The target was TsaB from Candidatus Kuenenbacteria, a subunit of the machinery that adds a threonylcarbamoyl group to tRNA. The site was a largely helical surface bordered by a long loop, and the binder was a 92-residue minibinder with four helices. All structures and binding effects described here were computed, and would need experiments to confirm them.

Target sequence: MILFINTASSENITLALLDGKGEILVKKKIAAKYKQSEKLLVGIDRLMGGRKNLKKLIGIIAVKGPGSFTALRIGITTANTMAFGLRIPVVGVTDGLLEKLIKEGVSNLKKAKVGNYVMPEYGAEPNITTKKQ

Starting binder: MSKKKREAIKFIIRQGAMPLAKGPPLPEEEMKKKAKEIAKKDAKKLGLKDDDITEEDVEKMMKLAKELYKERKKPKDGYDFVERFQKVLLKV

In the starting model, binder helix 1 ran from target Phe69 and Arg73 toward Phe84, alongside the target loop carrying Tyr117, Met119 and Pro120. Helix 2 also met that loop, helix 3 reached target Phe84 and Arg87, and helix 4 lay across target Leu41, Thr81 and Gly85.

## Lys10Glu

Binder Lys10, in helix 1, had no consistent partner on the target. With its charge reversed, the variant underperformed the starting design, the first reference, in silico. Glu10 found no partner either, but the binder moved and its Glu7 lost a salt bridge to target Arg73. The charge change may have disturbed that nearby pairing indirectly.

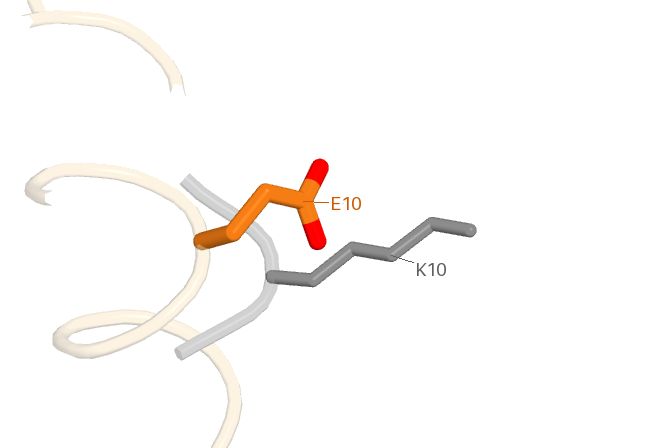
Lys10Glu, with the old side chain gray and the new one orange; target residues, blue in close-ups, are too distant to appear here. Each close-up shows one of several predicted models, with close polar atoms joined by dashes; the description keeps to bonds found in a majority of the models.

## Gln86Tyr

In helix 4, binder Gln86 grazed target Ser37, Thr77, Thr78 and Thr81. Tyrosine here underperformed in silico. It made fuller contact with this patch and hydrogen-bonded to Thr78, while binder Gln15 lost touch with target Met119. Accommodating the rigid ring may have cost more than the new contacts returned.

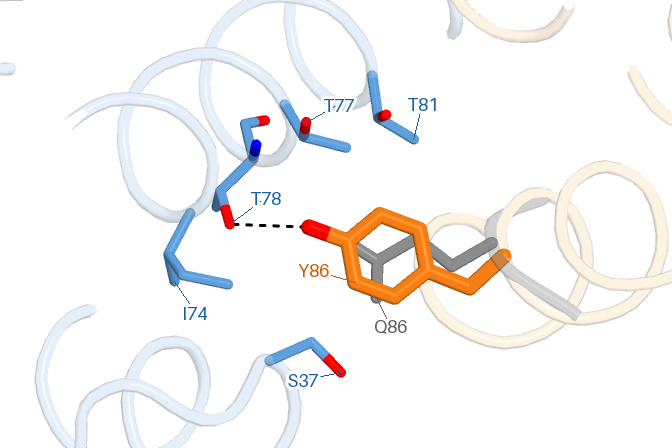
Gln86Tyr beside target Ser37, Thr77, Thr78 and Thr81.

## Lys22Gln

Binder Lys22, in the loop after helix 1, only brushed target Phe84 and Gly115. The glutamine variant outperformed the reference in silico and took its place. Gln22 settled against both residues, while binder Phe11 gained target Ile76 and binder Met18 gained target Thr81. A neutral side chain was probably easier than a charged one to bring against this aromatic edge.

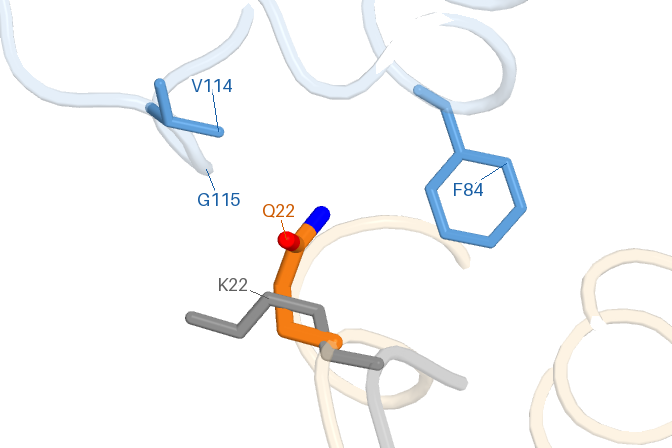
Lys22Gln with target Phe84, Val114 and Gly115.

## Met18Leu

From helix 1, binder Met18 lay against target Asn80, Thr81 and Phe84. Leucine roughly matched the reference in silico and was not kept. It traded Thr81 for target Tyr117, and binder Phe11 lost target Ile76. The two hydrophobic side chains seemed to serve about equally well.

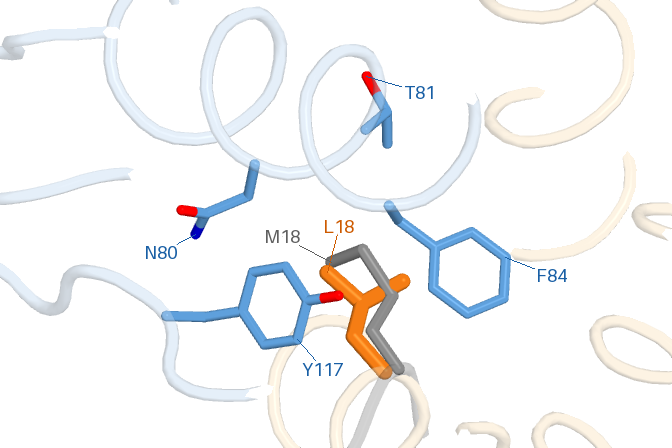
Met18Leu among target Asn80, Thr81, Phe84 and Tyr117.

## Lys5Tyr

Binder Lys5, early in helix 1, made no lasting contact with the target. In silico, the tyrosine variant underperformed. Tyr5 also stayed free, and the gains were distant, including a salt bridge from binder Asp80 to target Arg51. The contacts did not explain the decline.

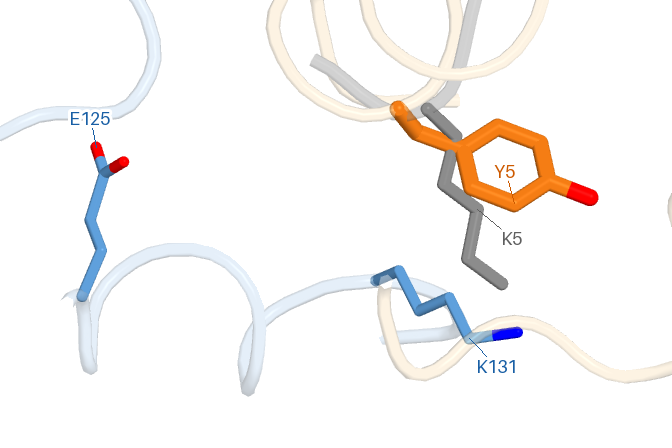
Lys5Tyr with target Glu125 and Lys131.

## Lys4Met + Met18Arg + Phe81Leu + Gln86Leu

In binder helix 1, Lys4 had no regular partner and Met18 touched target Asn80, Thr81 and Phe84. In helix 4, Phe81 covered target Met82, Gly85 and Leu86, while Gln86 skimmed the threonine patch. Together, the four substitutions outperformed the reference in silico, and all were carried forward.

Met4 reached target Phe69. Arg18 lay along target Asn80, Phe84 and Tyr117 and hydrogen-bonded to Thr81, a fitting role for a long side chain with a polar tip. Binder Leu81 retained only Gly85, but binder Leu86 met target Ser37, Glu38, Leu41 and Thr81. Binder Gln15 also gained a hydrogen bond to the backbone of target Val118. Broader coverage plausibly helped, though no single substitution could be credited.

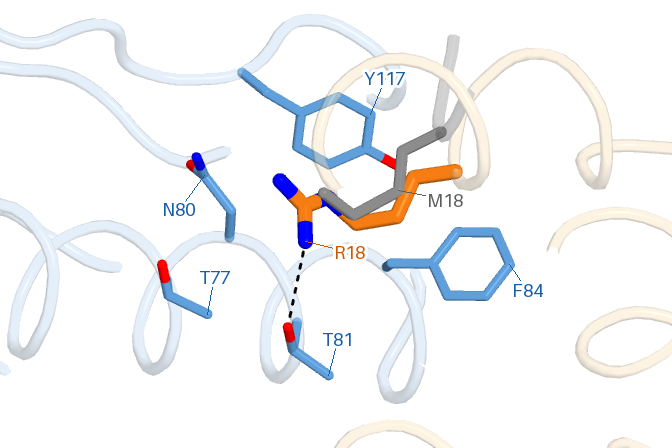
Met18Arg with target Asn80, Thr81, Phe84 and Tyr117.

## Phe11Glu

Binder Phe11, in helix 1, nestled among target Phe69, Arg73, Ile76, Met119 and Pro120. Glutamate underperformed the new reference in silico. Only Met119 and Pro120 remained in contact, the binder repositioned, and the bond to target Val118 disappeared. Despite the nearby arginine, this mostly nonpolar pocket apparently preferred a ring to a carboxylate.

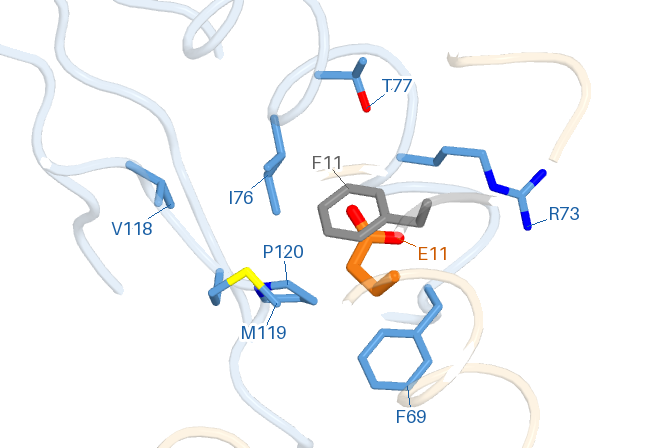
Phe11Glu amid target Phe69, Arg73, Ile76, Met119 and Pro120.

## Ala8Phe + Leu68Tyr + Glu83Ile + Leu89Trp

Binder Ala8 in helix 1 and Glu83 in helix 4 lightly touched target Phe69 and Leu41, respectively. Binder Leu68 in helix 3 rested on target Phe84, and Leu89 in helix 4 on target Thr81. This variant underperformed by a wide margin in silico. It could not be placed reliably on the target, so no new contacts could be read. Three larger aromatic side chains may have crowded the interface, but their effects were not separated.

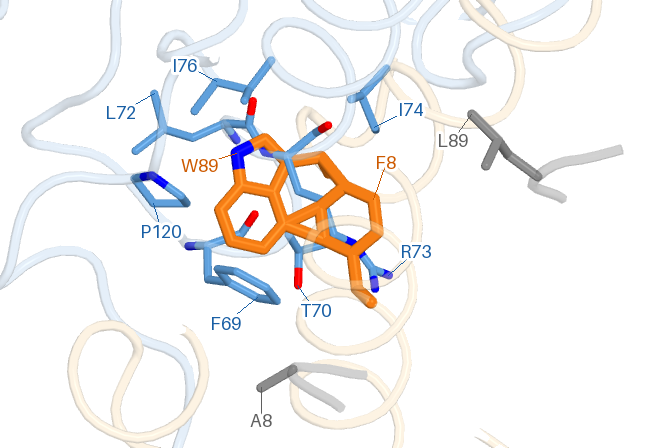
Ala8Phe and Leu89Trp, with the variant overlaid on the earlier pose, near target Phe69, Arg73, Ile74 and Pro120.

## Tyr79Leu

Binder Tyr79, in helix 4, contacted target Leu41, Asp45, Arg51 and Leu54. Swapping it for leucine gave a variant that underperformed in silico. Leu79 kept the same neighbours, and binder Asp77 and Glu83 formed salt bridges with Arg51, though binder Leu86 lost target Glu38. Tyrosine's broad ring and polar tip may have better suited this mixed hydrophobic and charged patch.

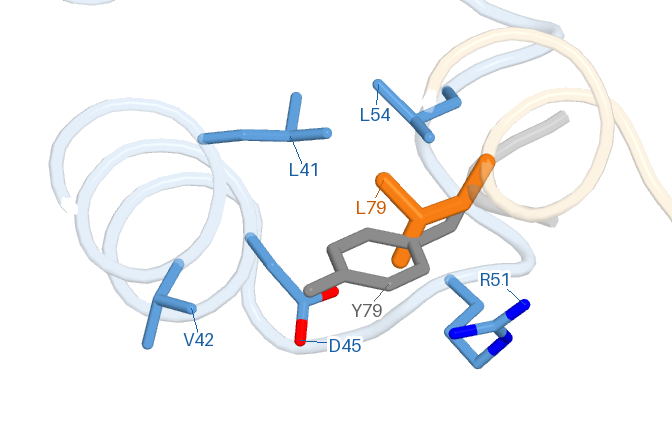
Tyr79Leu against target Leu41, Asp45, Arg51 and Leu54.

## Pro19Lys

Late in helix 1, binder Pro19 leaned on target Tyr117. The lysine variant underperformed badly in silico. Lys19 held no contact, the binder changed position, and its Phe11 lost target Phe69 while its Gln15 lost target Val118 and Met119. Proline probably supplied both a compact surface for the tyrosine ring and a local backbone shape that lysine could not reproduce.

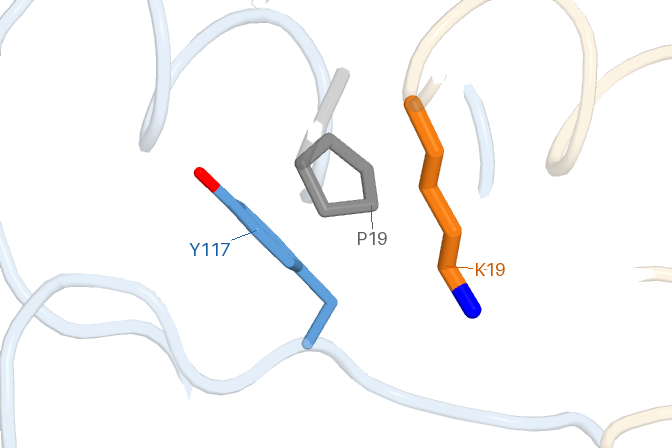
Pro19Lys next to target Tyr117.

## Ala8Trp + Leu46Trp + Leu48Trp + Arg72Ser

Binder Ala8 just reached target Phe69, Leu46 in helix 2 sat against target Met119 and Pro120, and the loop residue Leu48 had no stable partner. Binder Arg72, in helix 3, touched target Phe84 and Arg87 and hydrogen-bonded to the Phe84 backbone. In silico, the combination greatly underperformed.

Trp8 and Trp46 both reached target Pro120 and Tyr122, but neither Trp48 nor Ser72 engaged the target. The binder was displaced and lost its salt bridge to target Arg73. Added bulk, loss of the arginine's hydrogen bond, or both could have been responsible.

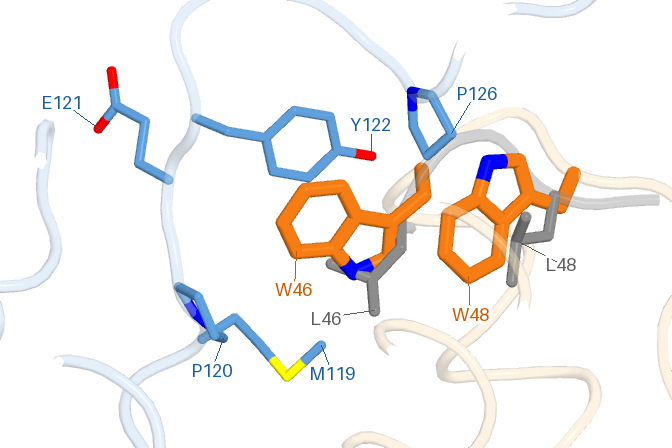
Leu46Trp and Leu48Trp near target Met119, Pro120 and Tyr122, with the old binder overlaid on the new pose.

## Ala21Ile

Binder Ala21, at the end of helix 1, touched target Phe84. Isoleucine underperformed the reference in silico. It still met Phe84, but binder Phe11 lost target Phe69, and binder Gln15 lost target Val118 and Met119. The branched side chain may have needed more room than this spot offered.

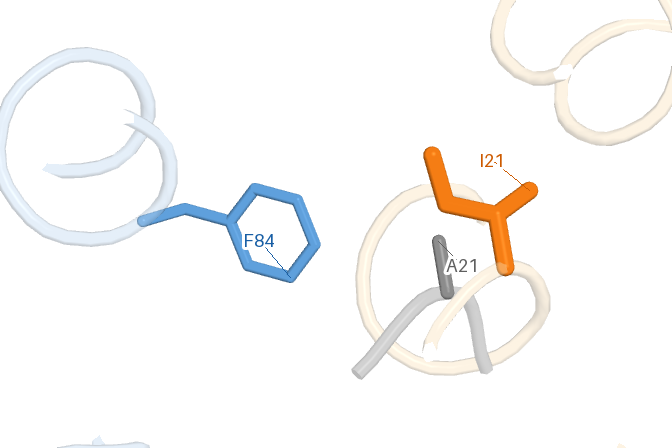
Ala21Ile beside target Phe84.

## Ser2Asn + Arg18Lys + Gln22Leu + Leu48Asp

Binder loop residues Ser2 and Leu48 lacked persistent contacts, and Gln22 now only grazed target Phe84, Gly115 and Tyr117. Binder Arg18 spanned target Asn80, Phe84 and Tyr117 and bonded to Thr81. The variant underperformed heavily in silico.

Lys18 touched Thr81 and Phe84 without the hydrogen bond, Leu22 met Phe84, and Asn2 and Asp48 stayed unengaged. The binder moved and lost the salt bridge to target Arg73. Losing arginine's flat, hydrogen-bonding tip may have contributed, as may a new charge at position 48.

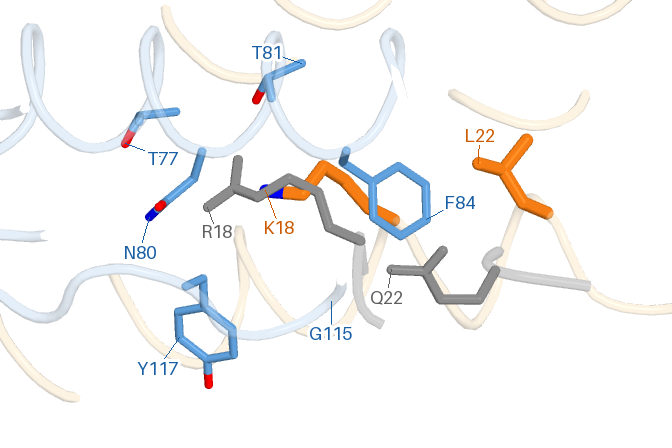
Arg18Lys and Gln22Leu with target Asn80, Thr81, Phe84, Gly115 and Tyr117.

## Lys5Gln

Binder Lys5 still had no dependable target contact in this reference. With glutamine there, the design underperformed sharply in silico. Gln5 made none either, yet binder Phe11 lost target Phe69 and binder Gln15 lost target Val118 and Met119. Both replacements tried here removed a positive charge, which might have mattered, but the contacts gave no direct explanation.

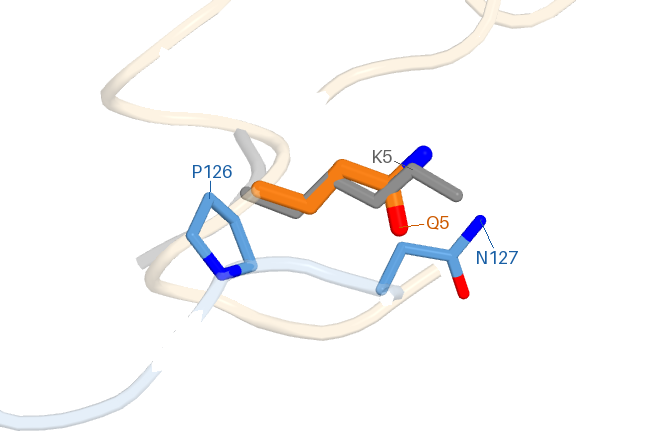
Lys5Gln with target Pro126 and Asn127, the old binder superposed on the new pose.

## Gln22Ala

Binder Gln22 sat at the fringe of target Phe84, Gly115 and Tyr117. Trimming it to alanine left performance about level in silico, and the reference stood. Ala22 brushed only Phe84, and binder Ala21 lost its contact with that ring. The earlier gain here may therefore have owed more to removing lysine than to adding glutamine.

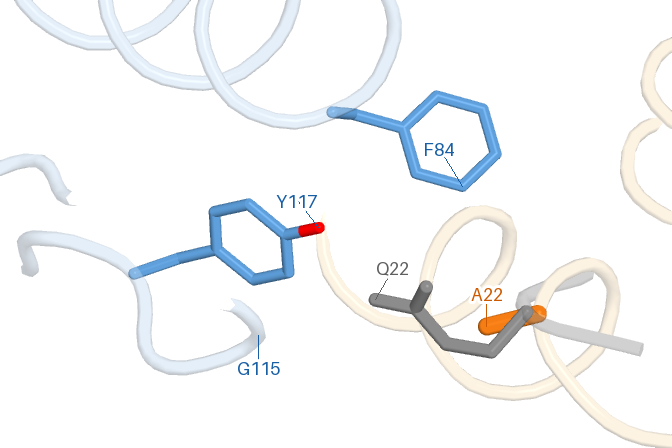
Gln22Ala near target Phe84, Gly115 and Tyr117.

## Glu7Arg

Binder Glu7, in helix 1, formed the salt bridge with target Arg73. The arginine variant underperformed severely in silico. Arg7 lay against target Phe69 instead, the binder shifted, and its Gln15 exchanged the bond to target Val118 for one to target Thr77. Replacing attraction to Arg73 with repulsion likely unseated the helix.

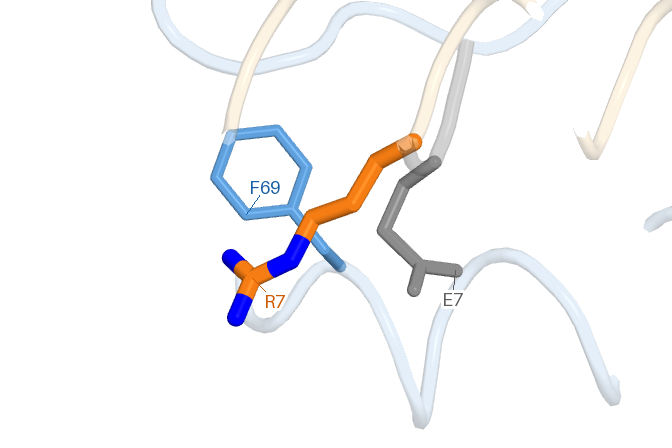
Glu7Arg beside target Phe69, with the old binder superposed on the new pose.

## The final design and what the target favored

The best design carried Lys4Met + Met18Arg + Lys22Gln + Phe81Leu + Gln86Leu. It far outperformed the start in silico, with a confidently predicted interface.

Final binder: MSKMKREAIKFIIRQGARPLAQGPPLPEEEMKKKAKEIAKKDAKKLGLKDDDITEEDVEKMMKLAKELYKERKKPKDGYDLVERFLKVLLKV

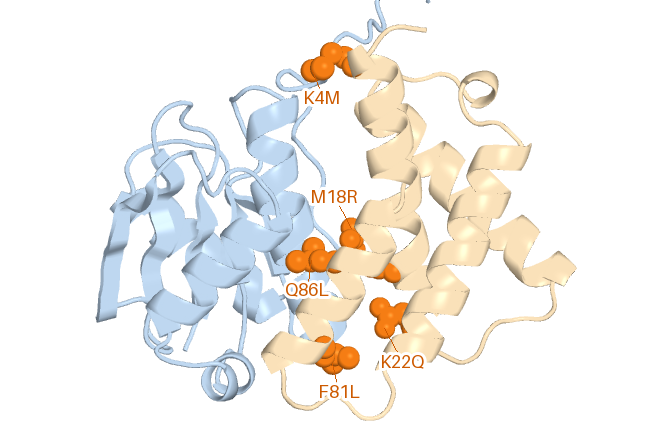
The final complex, with the target pale blue, the binder pale orange and side chains that differ from the start as orange spheres.

Along binder helix 1, the predictions favored an acid at position 7 facing target Arg73, an aromatic ring at 11 in the mostly nonpolar pocket, proline at 19 against target Tyr117, and a small residue at 21 beside target Phe84. Glutamine or alanine suited position 22. Binder Gln15, Arg18 and Arg72 supplied modelled hydrogen bonds, though their individual worth was not isolated. On helix 4, tyrosine was preferred to leucine at 79, while binder Val82, Phe85, Leu86 and Leu89 formed a hydrophobic face, with leucine at 86 supported only as part of a group.

The predictions disfavored reversing the charge at 7 or 10, placing an acid at 11 or tyrosine at 86, and combinations that added several large aromatics. They also favored keeping binder Lys5, even though it had no lasting contact with the target.